# Mutating a nanobody against an Acidobacteriota MORN motif protein

The target is a MORN motif-containing protein from an Acidobacteriota bacterium, possibly a single domain of it.

Target sequence: MAVLTEEMIINNQYTGDGEYTWVTGKKYEGPWVNGLQDGEGKETEPEGHVYEGGFVEGERIGSYKKTFVNGVICEAVINEVGAAPINCVYSNIPENLQHLFNADGTLK

Starting nanobody, numbered sequentially along the chain: DVQLQASGGGSVQAGGSLRLSCVASQNIDIRWQLGWYRQVPGSQRERVALIRNGNTNYAGSVEGRFTISRDNAKNSIYLQMNNLKPEDSAVYYCRALDEDSYWGQGTQVTVSS

Modelled complex:
């Protein structure tokens, strides 16, 4: 997988698979179209949380799996650009946090 | 945090023109992807025009009729919309994208036949 530069993304509007890391430490690995994340990708947030799912023109959209640094997993859906996630179901919840969740994995 | 305020929408007859403006709360780095998107109720928000470091990209349905531009001194991006058609009626949103995406609240454009 290509390691992309700012020039490839910004100046050349890169299209193809690649990885890029912003100065904050946020990292994206996956497909790009015209310098924007587009397709099924993996995004590691600066604090270490990992999003795996769809991107459309640089926005998270569609079904996804988010893995938090403490190991908690959230599966949810974003139905349109700019919308909040829906159908959030959590799993791998540590014992000290289980009181915040229903038996089906939804948040109280 | 970057706040965006879009304005300039309104009602116009087919064939007319409008200019949308979007003002940012802070300086907009030339490396940011700036753009205009539009949405009709019941549909996904769609790309209209993008600009990043002088490079522009337009949806095919608006190419030749719409022009995106920026004014760094005014922290603003613009969409000049010429030869408007009823199909262009939508809420128009400006967007600034660096690492994160920032959206304006939108401005309504209505084109009558």
């Amino acid at each position: 997988m290509a390691v992309l530069t700012e020039e490839m993304i910004i100046n050349n509007q890169y299209t193809g698979d690649g990885e890029y890391t912003w100065v904050t430490g946020k990292k994206y690995e996956g497909p790009w179209v015209n310098g924007l994340q587009d397709g099924e990708g993996k995004e590691t947030e600066p604090e270490g949380h990992v999003y795996e799912g769809g991107f459309v023109e640089g926005e998270r959209i569609g079904s996804y799996k988010k893995t938090f640094v403490n190991g908690v997993i959230c599966e949810a859906v974003i139905n349109e650009v700019g919308a909040a996630p829906i159908n959030c179901v959590y799993s791998n919840i540590p014992e000290n946090l289980q009181h915040l969740f229903n038996a089906d994995g939804t948040l109280k | 945090d970057v706040q965006l305020q879009a304005s300039g929408g309104g009602s116009v007859q087919a064939g007319g023109s409008l200019r949308l403006s979007c003002v940012a709360s802070q300086n907009i780095d030339i490396r940011w992807q700036l753009g205009w998107y539009r949405q009709v109720p019941g549909s996904q928000r769609e790309r209209v025009a993008l600009i990043r470091n002088g490079n522009t990209n337009y949806a095919g349905s608006v190419e030749g009729r719409f022009t995106i531009s920026r004014d760094n001194a005014k922290n603003s991006i613009y969409l000049q919309m010429n030869n408007l058609k009823p199909e262009d009626s939508a809420v128009y949103y400006c967007r600034a994208l660096d690492e994160d995406s920032y959206w304006g609240q939108g401005t309504q454009v209505t084109v009558s036949s």

All structures here are computed, and each mutation's effect on binding is inferred from those models rather than measured.

## The target's Trp22 strand and Ile10 helix

The first candidate carries p.Glu99Asp in CDR3. The nanobody's Glu99 rests against target Trp22, Thr24 and Lys26, hydrogen bonding to Thr24 and, through its backbone, to Lys26. Predicted affinity falls, so the starting design remains the parent, the best design so far. The model cannot place this candidate reliably, leaving no contacts to explain why a shorter acid fares worse in this setting.

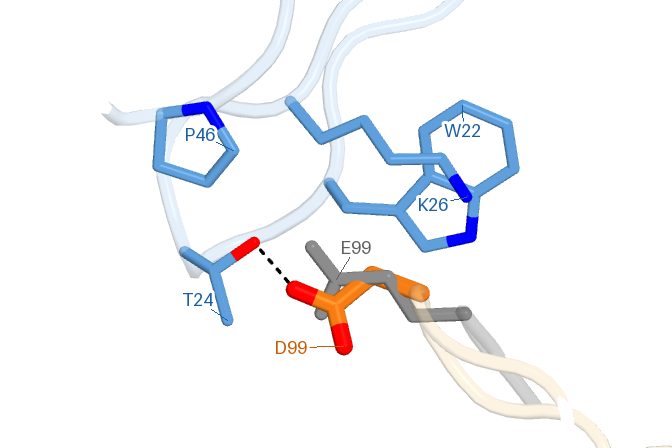
The p.Glu99Asp site with target Trp22, Thr24, Lys26 and Pro46, showing the old side chain in gray, the new one in orange and target residues in blue. Dashes in these pictures mark polar contacts in a single prediction; some don't hold up in repeat predictions, and the text doesn't count them.

In CDR1, p.Ile30Tyr replaces a residue with no consistent target contact. This candidate comes out far ahead in the prediction and becomes the parent. Tyr30 lies against Glu6 and Ile10 on the target's helix and hydrogen bonds to Glu6, while the nanobody's Arg31 trades its salt bridge with Glu6 for packing. Tyrosine probably suits this mixed surface by offering a ring to the isoleucine and a hydroxyl to the acid.

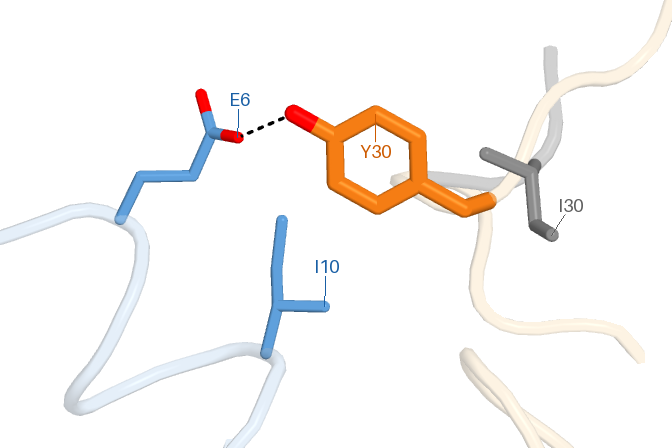
The p.Ile30Tyr site beside target Glu6 and Ile10.

The mutation p.Arg52Gln alters a CDR2 arginine that leans on target Ile10 and hydrogen bonds to the backbone of Gly35. Predicted affinity drops sharply, and no dependable binding mode emerges. Glutamine is shorter and uncharged, so it may be unable to span both target sites.

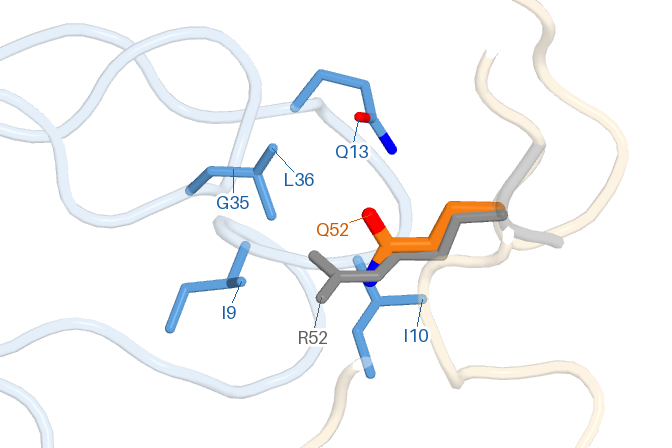
The p.Arg52Gln variant overlaid on the parent's pose, with target Ile9, Ile10, Gln13, Gly35 and Leu36.

Next, p.Glu99Leu and p.Asp100Glu arrive together. Glu99 holds the target's Trp22 to Lys26 stretch, and Asp100 forms a salt bridge with target Lys26. The pair comes out far behind in the prediction, with no trustworthy placement. Leucine's side chain cannot hydrogen bond to Thr24, a plausible cost, but the two effects cannot be separated.

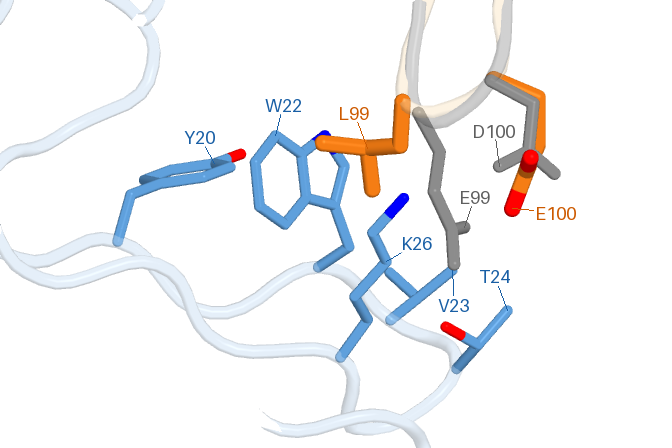
The p.Glu99Leu and p.Asp100Glu variant superimposed on the parent's pose, with target Tyr20, Trp22, Val23, Thr24 and Lys26.

## Around target Leu36, Glu59 and Trp22

Another candidate combines p.Asn57Arg in CDR2 with p.Asp98Gly in CDR3. The old residues only graze target Asn34 and Trp22, respectively. Predicted affinity is essentially unchanged, and the parent stays. Arg57 settles against Asn34, Gly98 remains marginal, and the nanobody's Tyr30 loses its contact with target Ile10. These small shifts may cancel.

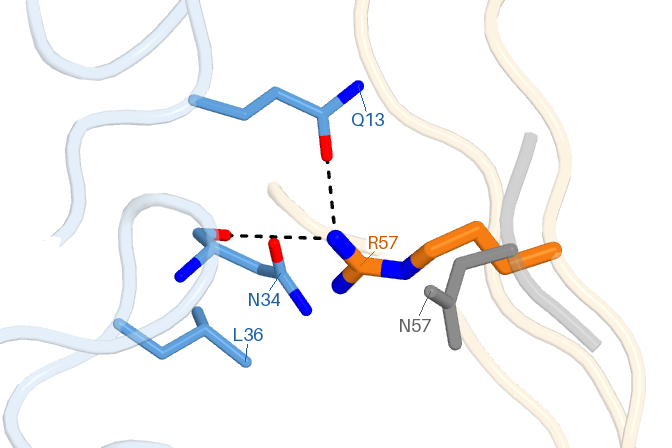
The p.Asn57Arg site near target Gln13, Asn34 and Leu36.

At the base of CDR3, p.Arg95Asn removes an arginine that hydrogen bonds to the backbone of target Glu57 and lies along Glu59, forming a salt bridge with it. There is a large fall in predicted affinity, and the complex cannot be modelled with confidence. Asparagine is polar but perhaps too short to engage Glu59.

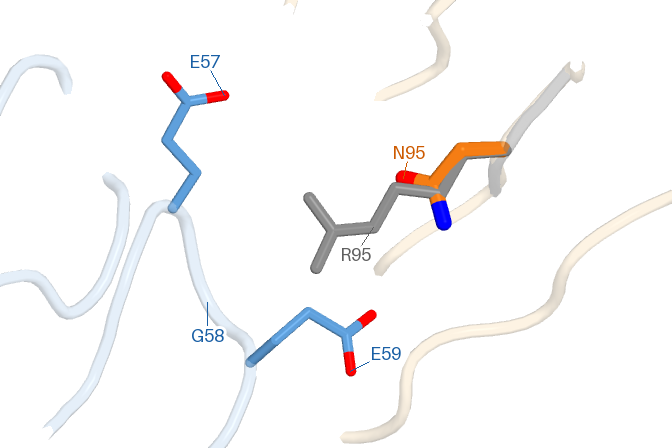
The p.Arg95Asn variant placed on the parent's pose, with target Glu57, Gly58 and Glu59.

In CDR1, p.Gln33Lys changes a residue that sits against target Leu36. The prediction puts this candidate far behind. Yet Lys33 keeps that contact and adds hydrogen bonds to target Gln13 and the backbone of Asn34. The contacts do not explain the loss, though burying a charge beside a leucine could cost more than the new bonds repay.

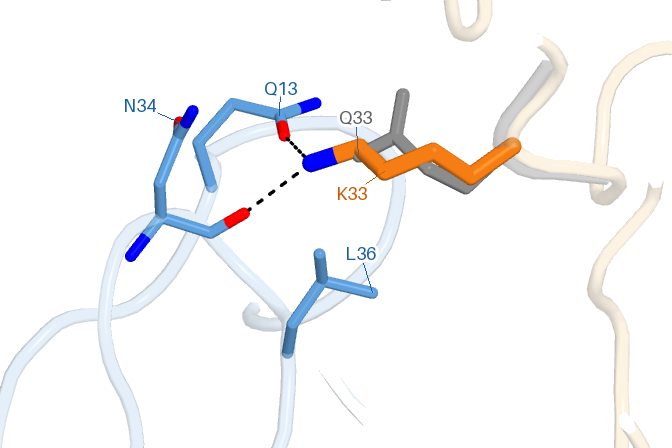
The p.Gln33Lys site with target Gln13, Asn34 and Leu36.

The pair p.Asp98Tyr and p.Asp100Asn replaces the CDR3 acids that brush target Trp22 and form the salt bridge to Lys26. This candidate finishes level with the parent in the prediction and is not kept. Tyr98 rests against Trp22 and bonds to it through its backbone, while Asn100 holds Lys26 by a hydrogen bond. Better packing may offset the lost charge pair, or neither may matter much.

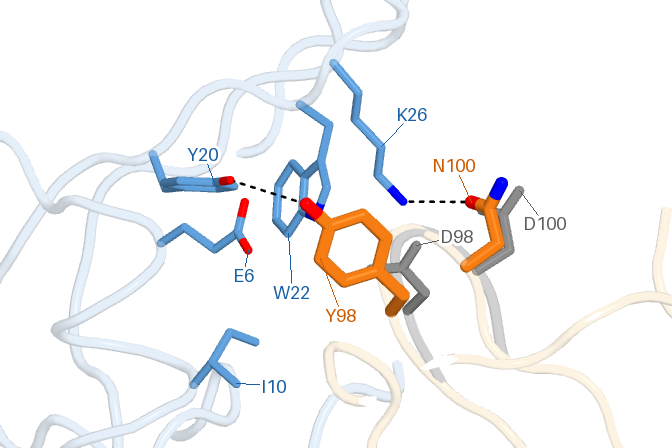
The p.Asp98Tyr and p.Asp100Asn sites with target Glu6, Ile10, Tyr20, Trp22 and Lys26.

With p.Gln33Gly, the side chain that touches target Leu36 is removed altogether. Predicted affinity holds about steady, and the parent is retained. Gly33 makes no lasting contact, but the nanobody's Leu97 now meets Leu36 and its Arg31 regains the salt bridge to target Glu6. Meanwhile its Tyr30 and Arg52 lose their hydrogen bonds, and its Asn53 leaves target Ile10. The glutamine appears dispensable, which suggests that lysine's trouble lay in what it introduced.

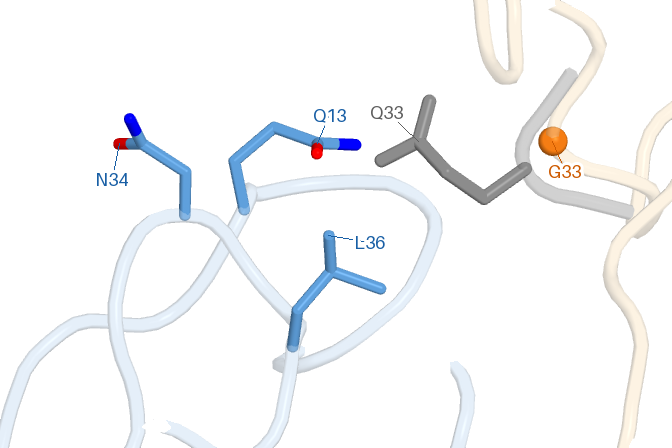
The p.Gln33Gly site facing target Gln13, Asn34 and Leu36.

The mutations p.Arg95His and p.Asp100Trp together replace the salt bridge partners of target Glu59 and Lys26. Predicted affinity falls steeply, and the model finds no convincing arrangement. Giving up charge pairs at both sites while adding a bulky ring may be too much, but neither mutation can be blamed individually.

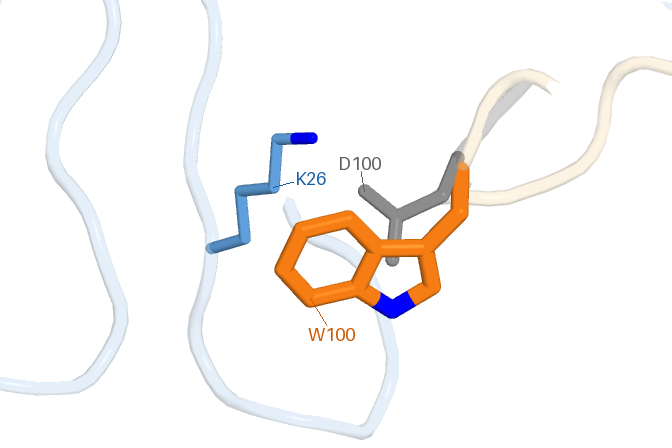
The p.Asp100Trp site near target Lys26, with the variant overlaid on the parent's pose.

On its own, p.Asp98Thr changes the residue that skims target Trp22. It comes out behind in the prediction. Thr98 is just as peripheral, the nanobody's Glu99 loses its packing against target Lys26, and its Arg31 recovers the salt bridge to Glu6. Since candidates with glycine or tyrosine here held level, threonine's branched side chain may be disturbing the loop's shape.

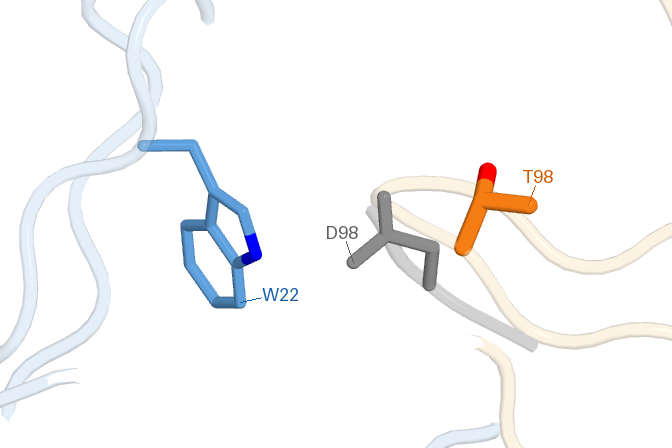
The p.Asp98Thr site next to target Trp22.

One position earlier, p.Leu97Lys replaces a leucine in only glancing contact with target Leu36, Glu57 and Gly58. Predicted affinity rises, making this the new parent. Lys97 lies against Leu36 and Gly58, although the nanobody's Arg95 loses its packing with target Glu59 and its Trp103 loses a hydrogen bond to that residue. Lysine's long chain probably reaches the surface better, and its charge may suit the nearby acids even without a salt bridge.

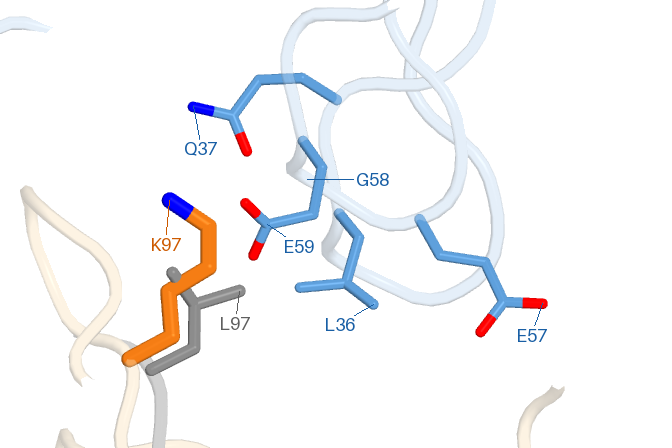
The p.Leu97Lys site with target Leu36, Gln37, Glu57, Gly58 and Glu59.

## The CDR loops along the target's helix and strands

The next candidate pairs p.Asn53Pro with p.Asp100Thr. In CDR2, Asn53 touches target Ile10 and hydrogen bonds to Asn11, while Asp100 in CDR3 pairs with target Lys26. The prediction leaves it well behind the parent. Pro53 keeps only the Ile10 contact, Thr100 scarcely reaches Lys26, and the nanobody's Tyr30 and Arg31 lose much of their grip on the target's helix. New contacts with target Gln13, Gly35 and Val81 apparently fail to compensate. Either mutation could be responsible.

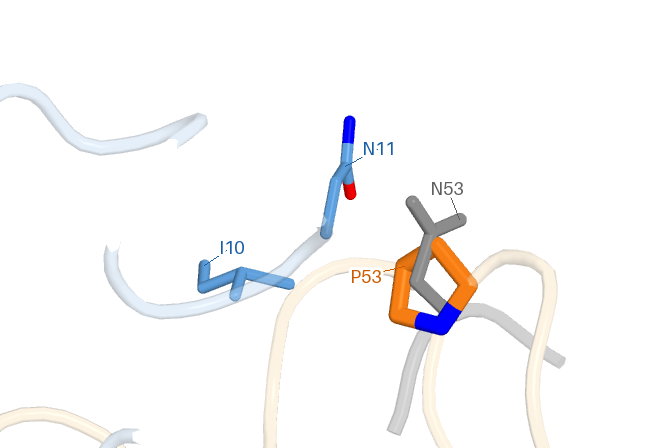
The p.Asn53Pro site beside target Ile10 and Asn11.

Back in CDR1, p.Arg31Tyr replaces an arginine lying across target Glu6 and Ile10. Predicted affinity suffers a large drop. Tyr31 touches only Ile10, and the neighboring Tyr30 loses its hydrogen bond to Glu6. A flexible, positive side chain seems to suit this acid better than a second ring does.

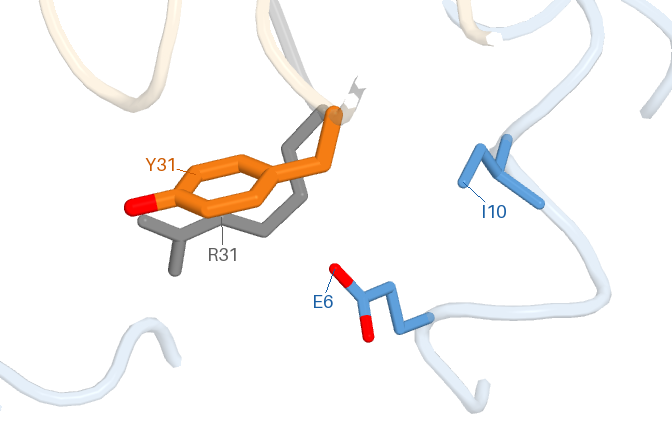
The p.Arg31Tyr site against target Glu6 and Ile10.

With p.Arg95Ile, a hydrophobic residue replaces the arginine bonded to target Glu59 and the Glu57 backbone. Predicted affinity declines. Ile95 hardly meets Glu59. The nanobody's Lys97 leaves target Leu36 and bonds to the Gly58 backbone, its Trp103 reaches target Gly82, and its Glu99 loses packing against Lys26. The likely cost is that position 95 no longer offers Glu59 a polar partner.

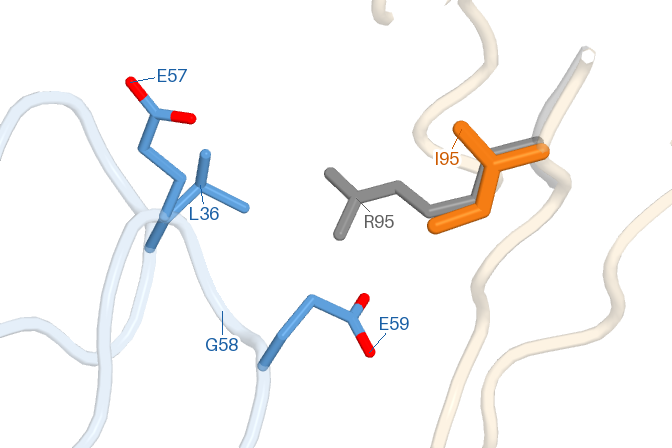
The p.Arg95Ile site with target Leu36, Glu57, Gly58 and Glu59.

The mutation p.Glu99Trp puts a large ring in place of the acid that contacts target Trp22, Thr24 and Lys26. It comes out far behind in the prediction. Trp99 still touches Trp22 and Thr24 and keeps the backbone bond to Lys26, but loses the Thr24 hydrogen bond and the packing against Lys26. Together with the leucine candidate, this suggests that hydrophobic bulk cannot replace an acid here.

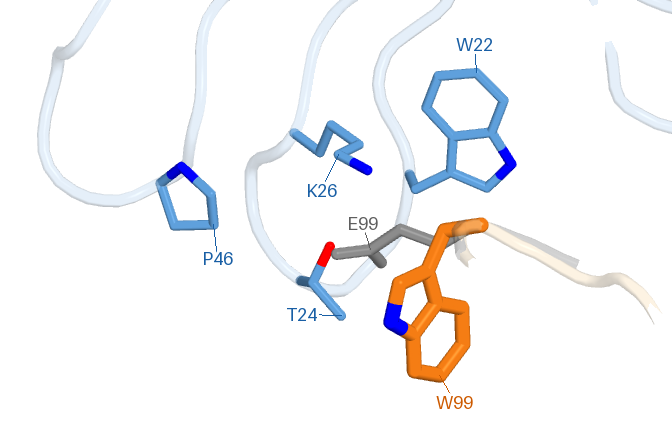
The p.Glu99Trp site with target Trp22, Thr24, Lys26 and Pro46.

Another candidate joins p.Arg95His and p.Glu99Asp, changing the arginine that engages target Glu57 and Glu59 and the glutamate that engages Trp22, Thr24 and Lys26. Predicted affinity rises, and both mutations are kept. His95 rests against Glu59 and hydrogen bonds to it, while Asp99 preserves the glutamate's contacts. The nanobody's Tyr37 moves from target Glu57 to Val81, its Trp103 gains target Gly82, its Lys97 leaves Leu36, and its Asp100 comes close to the like-charged target Glu45.

Both mutations appeared earlier in candidates that fell behind, so context evidently matters. The shorter side chains may let CDR3 seat differently alongside Lys97, but neither can be credited alone.

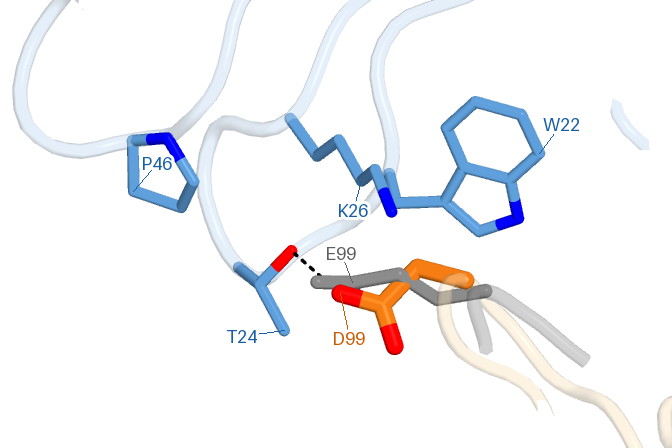
The p.Glu99Asp site in this double mutant, with target Trp22, Thr24, Lys26 and Pro46.

## The whole interface

The best design overall carries p.Ile30Tyr, p.Arg95His, p.Leu97Lys and p.Glu99Asp. It comes out far ahead of the starting nanobody in the prediction, with a confidently modelled interface.

Final sequence: DVQLQASGGGSVQAGGSLRLSCVASQNIDYRWQLGWYRQVPGSQRERVALIRNGNTNYAGSVEGRFTISRDNAKNSIYLQMNNLKPEDSAVYYCHAKDDDSYWGQGTQVTVSS

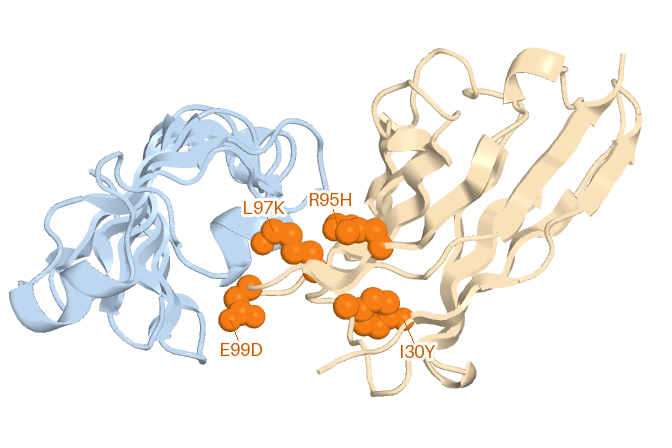
The final complex, with the target in pale blue, the nanobody in pale orange and side chains that differ from the start as orange spheres.

Along the target's helix, the predictions favor the nanobody's Arg31 over Glu6 and Ile10, Arg52 bridging Ile10 and Gly35, and Asn53 bonded to Asn11. They also favor tyrosine at position 30, which brings a large predicted gain, although it is not a steady contact in the final model.

In CDR3, they favor a hydrogen bond donor at 95 that reaches target Glu59, lysine at 97 against target Gly58, and an acid at 99 beside target Trp22, Thr24 and Lys26. Arginine with glutamate, or histidine with aspartate, serves at 95 and 99, the latter pair doing better in the Lys97 background. Position 100 appears to need a polar partner for target Lys26. The framework completes the modelled interface, with Arg47 pairing with target Glu57, and Tyr37, Gln39, Gln44 and Trp103 meeting the target's Asn79 to Gly82 loop.

The predictions disfavor tyrosine at nanobody position 31, lysine at 33, glutamine at 52, asparagine or isoleucine at 95, threonine at 98 and hydrophobic bulk at 99.